Reshaping a helical minibinder against NusB

The starting design was a 76-residue, three-helix minibinder modelled against the transcription antitermination protein NusB, which it met mainly through helices 2 and 3.

Target sequence: MPMAPRPRSHTVRSGSTERQVRILALQFLYTRDVRGREGDDISQTLDWLCAEEPATGAAVRQKAEAVATGILDDVARLDEVIQQYAPVLPVNLLAIVDRNILRVAIYELTAIDRAPSRVIINEATDLASKFGSESSARFVNGVLGSVLNGLSDTPKAALVQGGY

Starting binder sequence: MEDKSEEILKEFEEVVKEILKKEDENEDDEEVLRFLRFLIKVLLYEAKEGDEEDIFKFLEDIQQILKIKFKDEDEE

Co-folded model of the target and the binder:
């Protein structure tokens, strides 16, 4: 199997349809966290988000709606997973960008026909590096690495605390 | 009257675009610019429709993205 070195394998392309879906889903989740849950219509919010982005294709919009819906139906479980592997702060006190990147990535890790775990984690880390704070990429990558290892192991003290 | 918010958004985007030129001109920079535009759009919505307390949270999120570029400013 070729290393996803840099060419343009479907699984590692920047700007791919899947990346656009992740970004739109992230924007939706961010917006919902700010506005509160009550009364929000997923479709209406996505229409609002896409109104100034006419290049957003219908497929991206439709897939983002499916992802957003799936995440919201499962958010309590997703947050419990985040809390387990990032115990220092309550999930609702994490940076809005960070916690929603984590929600999307953890949702994807359990999806049917999902991308490989390394692709999911690399994409989440990259989004955190671009949209989060200076520490977001390291934080997101550490949490997701621990989530993945927790499926077969429980590395509590070796998380990001520098269990070098 | 033309929405002053659109003019402010455009000026803010030009400033961010100029800052990002120092790094690399690729799709990644365009993604950051679009995400900043999104954050400003949410901010303007909250200033008009939502809870005023959240405006400072948006300004902090915008500042965090911009701080990637100014982390060593030391004076005073």

Along helix 2, the binder's F35, F38, L39 and V42 covered a largely hydrophobic patch that included NusB L26, Y30, V34, W48 and F131. Helix 3 lay alongside, reaching NusB Y30 and F131, while the binder's D28 and E31 formed salt bridges with NusB K130 and R19, respectively.

All structures and outcomes here were computed, and none was tested experimentally. Each step altered the baseline, meaning the best design up to that point. Target residues are marked NusB, and all others are the binder's.

Step 1. N26Y changed a helix 1 residue with no steady target contact, V42L a valine against NusB V34 and W48, and I65H an isoleucine against NusB F131. Predicted binding improved greatly, and this became the baseline. In a shifted pose, L42 added NusB Y30 and T31 to its contacts, while H65 lay against NusB A95 and made a backbone hydrogen bond with NusB S133. Y26 stayed off the target. The longer leucine probably filled the patch better, though its share of the gain cannot be separated.

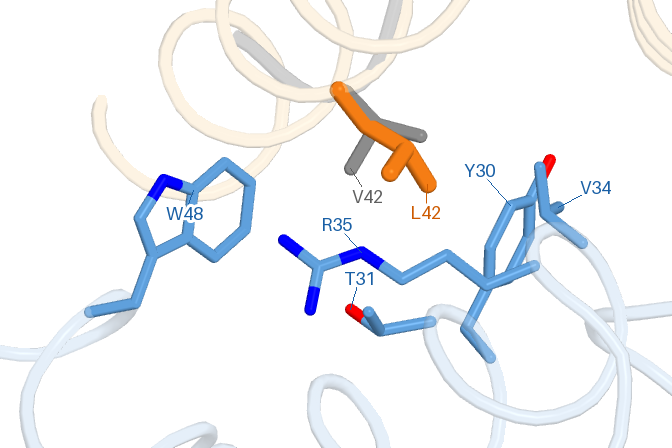
V42L among NusB Y30, T31, V34, R35 and W48, with the old side chain gray, the new one orange and target residues blue. In every panel, a dashed line is a polar contact in that particular model; only those that persist from model to model count as bonds in the text.

Step 2. F35W enlarged a ring resting on NusB F131, G50A changed a loop residue away from the target, and K69Q replaced a lysine salt-bridged to NusB E134. The computed verdict was a loss. W35 reached further, adding NusB L26, Q27, Y30 and V97, but Q69 made no steady contact and H65 left NusB A95. The extra aromatic surface may not have made up for those losses.

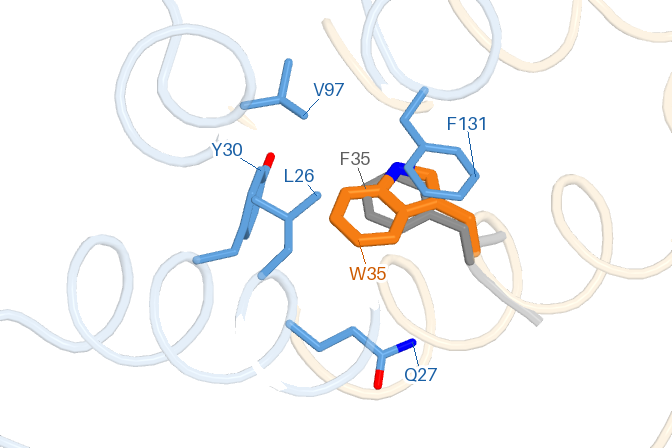
F35W beside NusB L26, Q27, Y30, V97 and F131.

Step 3. E31T, L39M and E46V all fell in helix 2. E31 had formed salt bridges with NusB R19 and K130, L39 had leaned on NusB Y30, and E46 on NusB V34. All told, the variant was predicted to bind much more weakly. T31 touched NusB I23 and F131 but had no charge to offer the two basic residues, and M39 and V46 only grazed their neighbours. Both lost charge pairing and looser packing probably contributed.

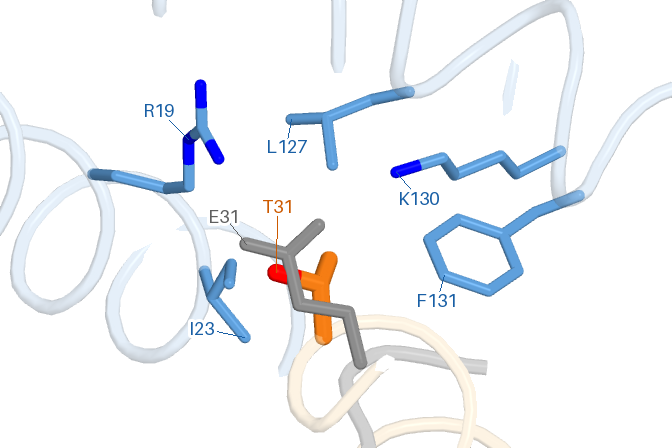
E31T near NusB R19, I23, K130 and F131.

Step 4. R37D and K69F replaced the salt-bridge partners of NusB E53 and E134, and K41R a lysine that lay on NusB W48 and hydrogen-bonded to its backbone. Swapped into the baseline, they severely impaired modelled binding. The pose moved, and although R41 bonded to the backbone of both NusB W48 and L49, D37 and F69 found no steady partner. Removing two positive charges opposite glutamates was a likely cost.

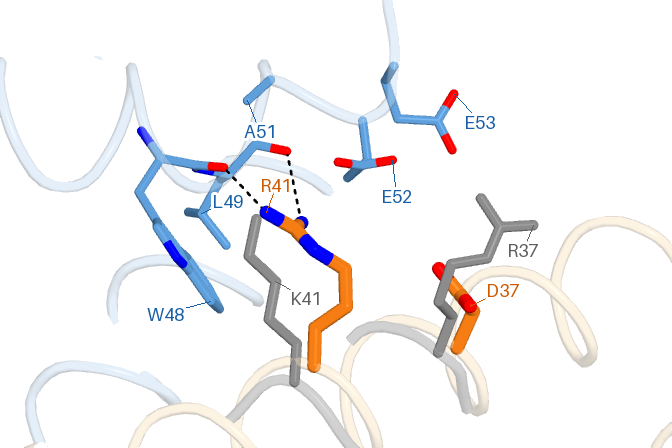
K41R and R37D beside NusB W48, L49, A51, E52 and E53.

Step 5. L42D alone put a carboxylate where leucine had nestled among NusB Y30, T31, V34 and W48. It was a large setback for predicted binding. D42 kept only NusB T31 of those four and paired with NusB R35, while the pose shifted and helix 3 lost several contacts. A new salt bridge apparently could not repay the loss of hydrophobic packing and the cost of stripping water from a charge.

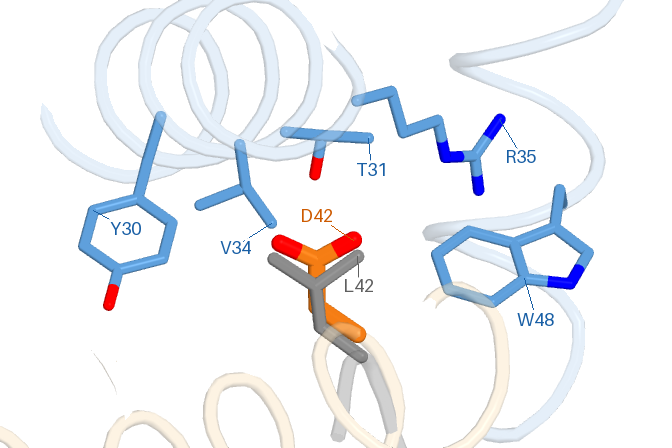
L42D among NusB Y30, T31, V34, R35 and W48.

Step 6. R37A removed the partner of NusB E53, D61E lengthened an aspartate bonded to the backbone of NusB I96, and E73K reversed a charge off the interface. Expected binding went down sharply. The binder repositioned, with none of the three new residues holding the target. Losing the salt bridge may have mattered, and glutamate, one carbon longer, may have been unable to reproduce the aspartate's hydrogen bond.

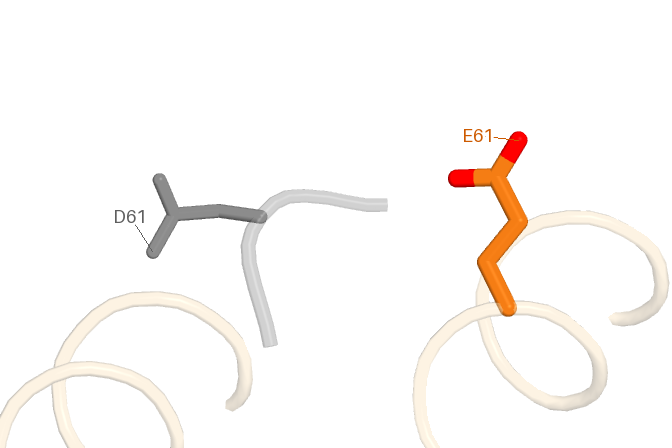
D61E, with the old binder laid onto the new pose and no target residue close enough to draw.

Step 7. K41I replaced the lysine bonded to the NusB W48 backbone, K69R the one paired with NusB E134, and D72P an aspartate near that same glutamate. Predicted binding worsened. I41 lay against NusB W48 and E52, but its side chain could donate no hydrogen bond. R69 lost the salt bridge despite keeping the charge. P72 removed a like-charge encounter, yet proline may have disturbed helix 3.

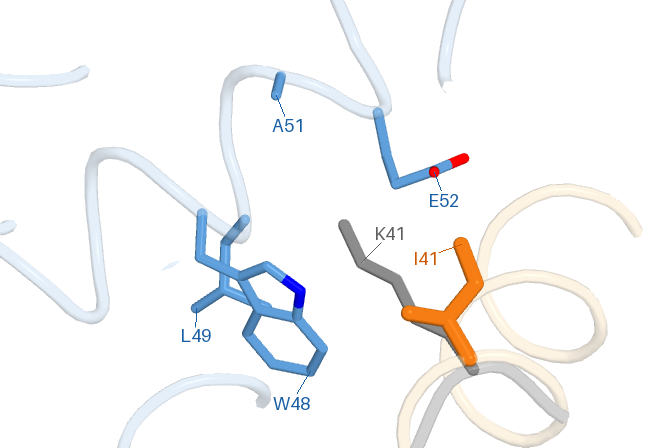
K41I beside NusB W48, L49, A51 and E52.

Step 8. F58Y, I62T and K67H all fell in helix 3. F58 had rested on NusB Y30 and V34, I62 had brushed NusB Y30, and K67 had bonded to the backbone of NusB S129 and G132. The calculation returned a heavy loss. In the altered pose, Y58 kept only NusB V34, T62 remained marginal, and H67 moved to NusB S133 and E134. Added bulk at position 58 or the loss of the lysine's reach could have displaced the helix.

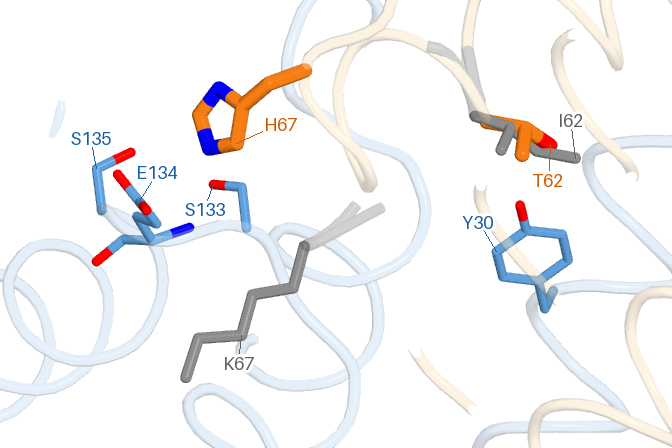
K67H and I62T near NusB Y30, S133, E134 and S135, with the old binder laid onto the new pose.

Step 9. F58A alone removed the ring lying on NusB Y30 and V34. The variant was predicted to bind more strongly and became the baseline. A58 scarcely reached NusB V34, but the pose shifted: K57 bonded to the NusB D33 backbone, F35 regained NusB L26, and E31 settled against NusB K130. D61 gave up its bond to NusB I96. The ring had probably been keeping the binder from a better seat, an interpretation that also fits the tyrosine variant.

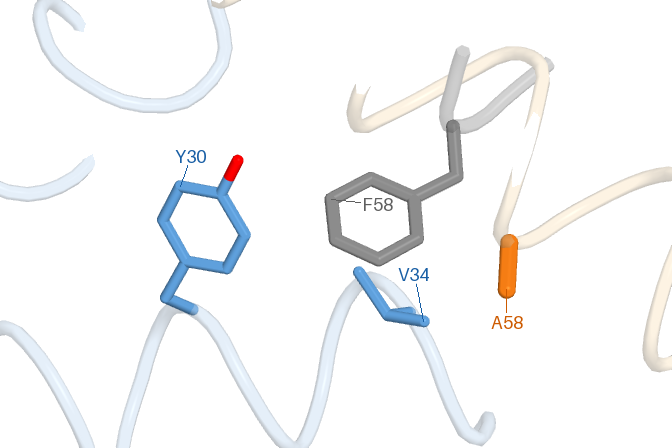
F58A beside NusB Y30 and V34.

Step 10. E30R replaced a glutamate against NusB V12, E31D shortened the one bridging NusB R19 and K130, and E73F changed a residue clear of the target. Together they badly impaired predicted binding. D31 kept the bridge to NusB R19 but lost NusB K130, and neither R30 nor F73 made steady contact. The pose shifted, with F35 and H65 losing interactions with NusB Y30. Aspartate was probably too short to serve both basic residues.

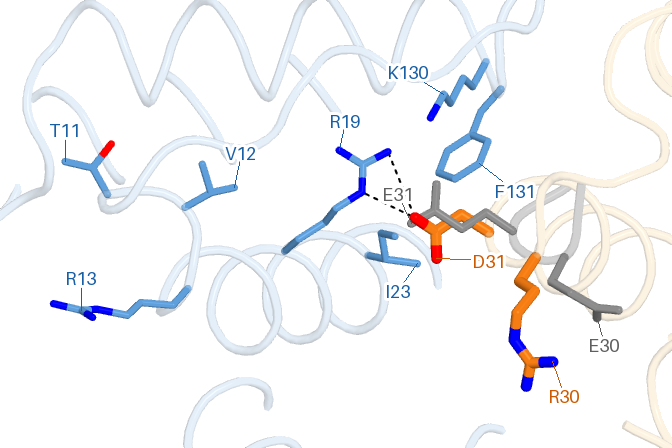
E31D and E30R near NusB V12, R13, R19, I23, K130 and F131.

Step 11. E30Q changed the residue on NusB V12, I62R one skimming NusB Y30, and H65R a histidine that now hydrogen-bonded to NusB Y30 and the NusB F131 backbone. These were a major setback in the model. None of the new residues held the target, and the binder shifted so that E18 and K22 met the region around NusB S129 to S133. Two long, charged arginines probably fitted poorly where compact side chains had sat.

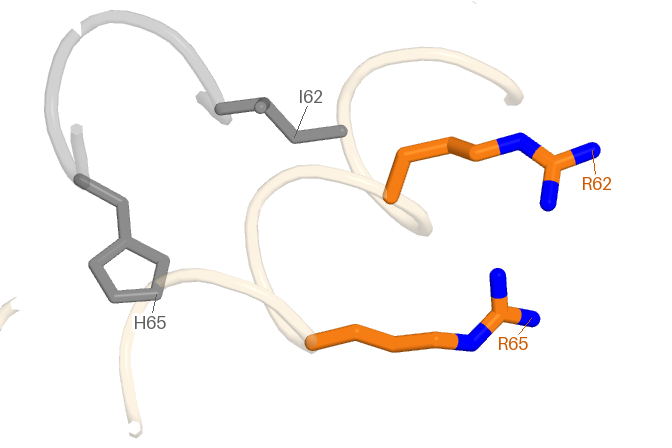
H65R and I62R, with the old binder laid onto the new pose and no target residue near enough to draw.

Step 12. E30I again changed the neighbour of NusB V12. K41I replaced a lysine now bonded to the backbone of NusB W48, L49 and A51, and H65N the histidine against NusB Y30 and V97. Predicted binding fell steeply. The pose moved, I30 just brushed NusB S14, I41 packed without hydrogen bonding, and N65 lost contact. The lysine's amine and the histidine's ring, which can both pack and hydrogen-bond, were probably missed.

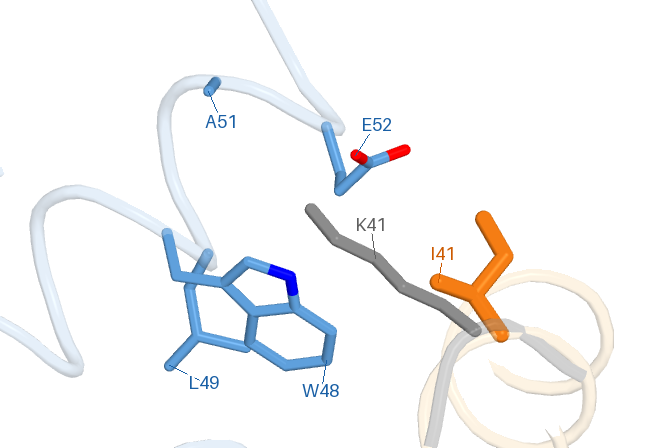
K41I next to NusB W48, L49, A51 and E52.

Step 13. F38V, L42S and Y45D trimmed one face of helix 2. F38 had covered NusB Q27, Y30 and L49, L42 had reached from NusB Y30 to W48, and Y45 had lain on NusB R35 and W48. Computed binding worsened greatly. V38 lost NusB Y30, S42 made only glancing contacts, and D45 traded its packing for salt bridges with NusB R35 and R37. As in step 5, charge pairs seemed a poor exchange for buried hydrophobic surface.

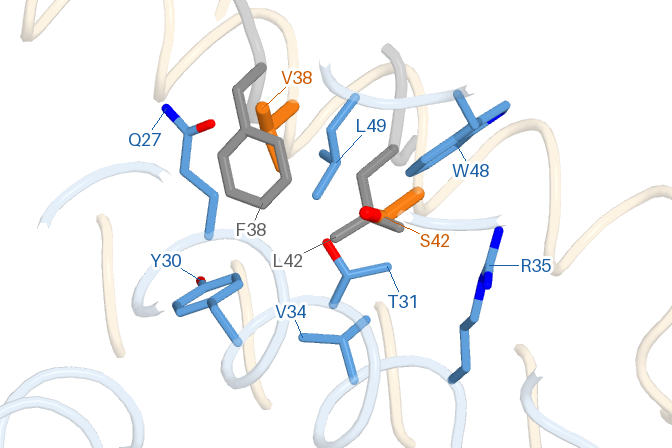
L42S and F38V among NusB Q27, Y30, T31, V34, W48 and L49.

Step 14. V32P replaced a valine on NusB K130, I68V an isoleucine loosely touching NusB A95, S133 and S136, and K69R a lysine now bonded to the backbone of NusB S129 and K130. The predicted result was a large loss. P32 and V68 made only faint contact, R69 bonded to the backbone of NusB K130 and G132, and E31 no longer packed against NusB K130. Proline, which lacks a backbone NH, may have distorted the start of helix 2.

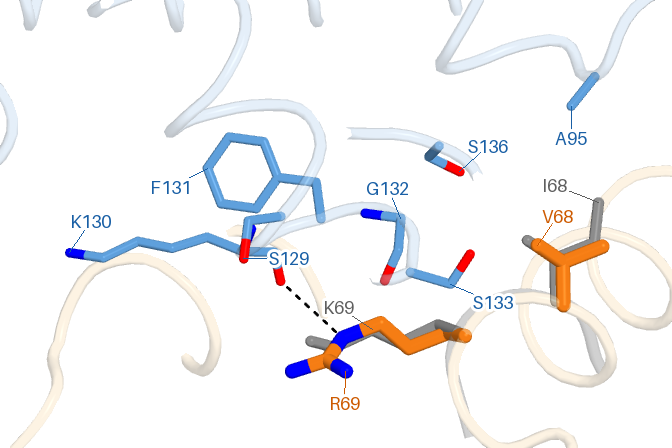
K69R and I68V near NusB A95, S129, K130, G132, S133 and S136.

Step 15. V32I added a carbon to the valine on NusB K130, while E27K and E49N changed residues with no steady target contact. All told, the variant was expected to bind more strongly, and it became the baseline. I32 kept NusB K130 and also reached NusB F131, a plausible source of the gain. K27 and N49 stayed off the target, but removing two negative charges could have helped indirectly.

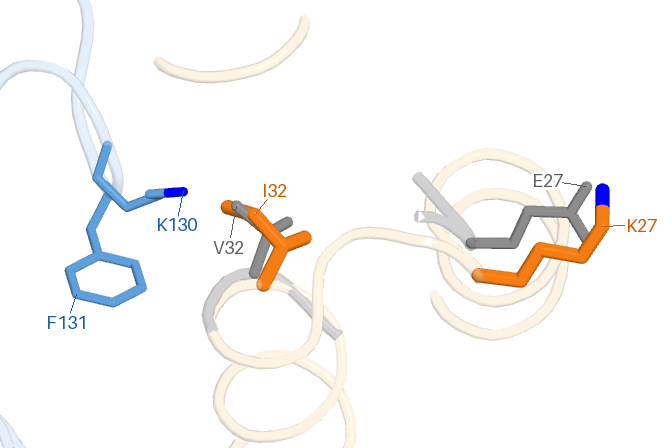
V32I and E27K, with NusB K130 and F131.

Step 16. L42V restored the original valine among NusB Y30, T31, V34 and W48. With it came E46F, at a glutamate grazing NusB V34 and R35, and K57L, at the lysine bonded to the NusB D33 backbone. The combination impaired predicted binding. F46 packed against both its neighbours, but V42 made only light contact and L57 let go. The ring at the edge apparently did not offset a looser centre and a lost hydrogen bond.

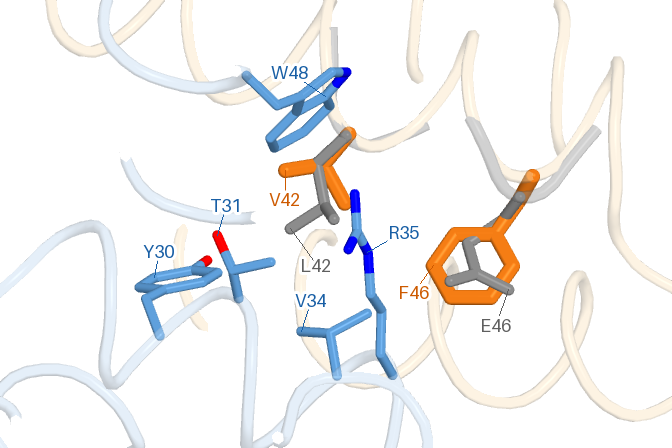
L42V and E46F beside NusB Y30, T31, V34, R35 and W48.

Step 17. F38W enlarged the ring on NusB Q27, Y30 and L49, E46Y replaced the glutamate near NusB V34 and R35, and K69E reversed the charge bonded to the backbone of NusB S129 and K130. This was a large setback for modelled binding. W38 added NusB W48 and a hydrogen bond to NusB T31, and Y46 bonded to the backbone of NusB V34 and R35. E69, however, lost both bonds, and I32, F35 and K57 each lost a contact. A carboxylate cannot donate to backbone carbonyls, and the larger rings may also have unsettled the fit.

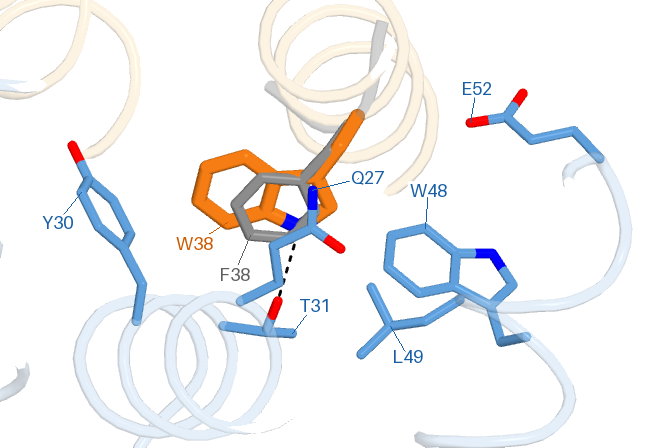
F38W among NusB Q27, Y30, T31, W48, L49 and E52.

The best design was that of step 15, carrying N26Y, E27K, V32I, V42L, E49N, F58A and I65H. Its interface was confidently modelled, and it was predicted to bind far better than the start.

Final binder sequence: MEDKSEEILKEFEEVVKEILKKEDEYKDDEEILRFLRFLIKLLLYEAKNGDEEDIFKALEDIQQHLKIKFKDEDEE

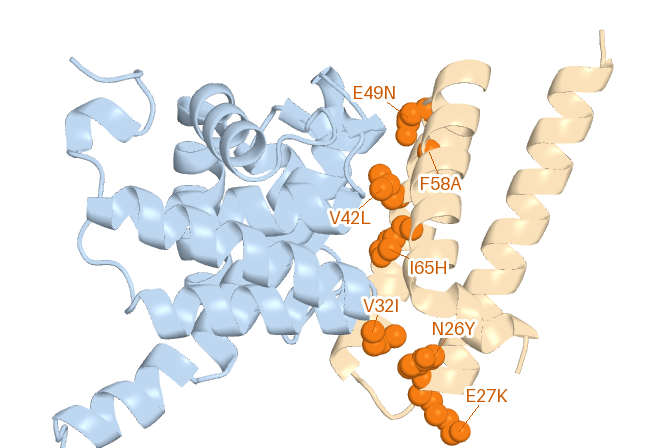
The final complex, with NusB pale blue, the binder pale orange and the side chains that differ from the start as orange spheres.

The predictions favor a hydrophobic stripe along helix 2: isoleucine at 32 against NusB K130 and F131, phenylalanines at 35 and 38 and leucine at 39 around NusB Y30, leucine at 42 between NusB Y30, V34 and W48, and tyrosine at 45 on NusB R35 and W48. On helix 3 they favor a small residue at 58. Only positions 42 and 58 were changed singly, so the other preferences are less certain.

Around that stripe, the favored designs have glutamate at 31, long enough to pair with both NusB R19 and K130, and histidine at 65 bonded to NusB Y30. Lysines at 41, 57 and 69 bond to the target's backbone. The predictions argue against charged or small side chains at 42 and an aromatic ring at 58, and more tentatively against helical prolines, tryptophan at 35 or 38, and giving up those polar anchors for extra packing.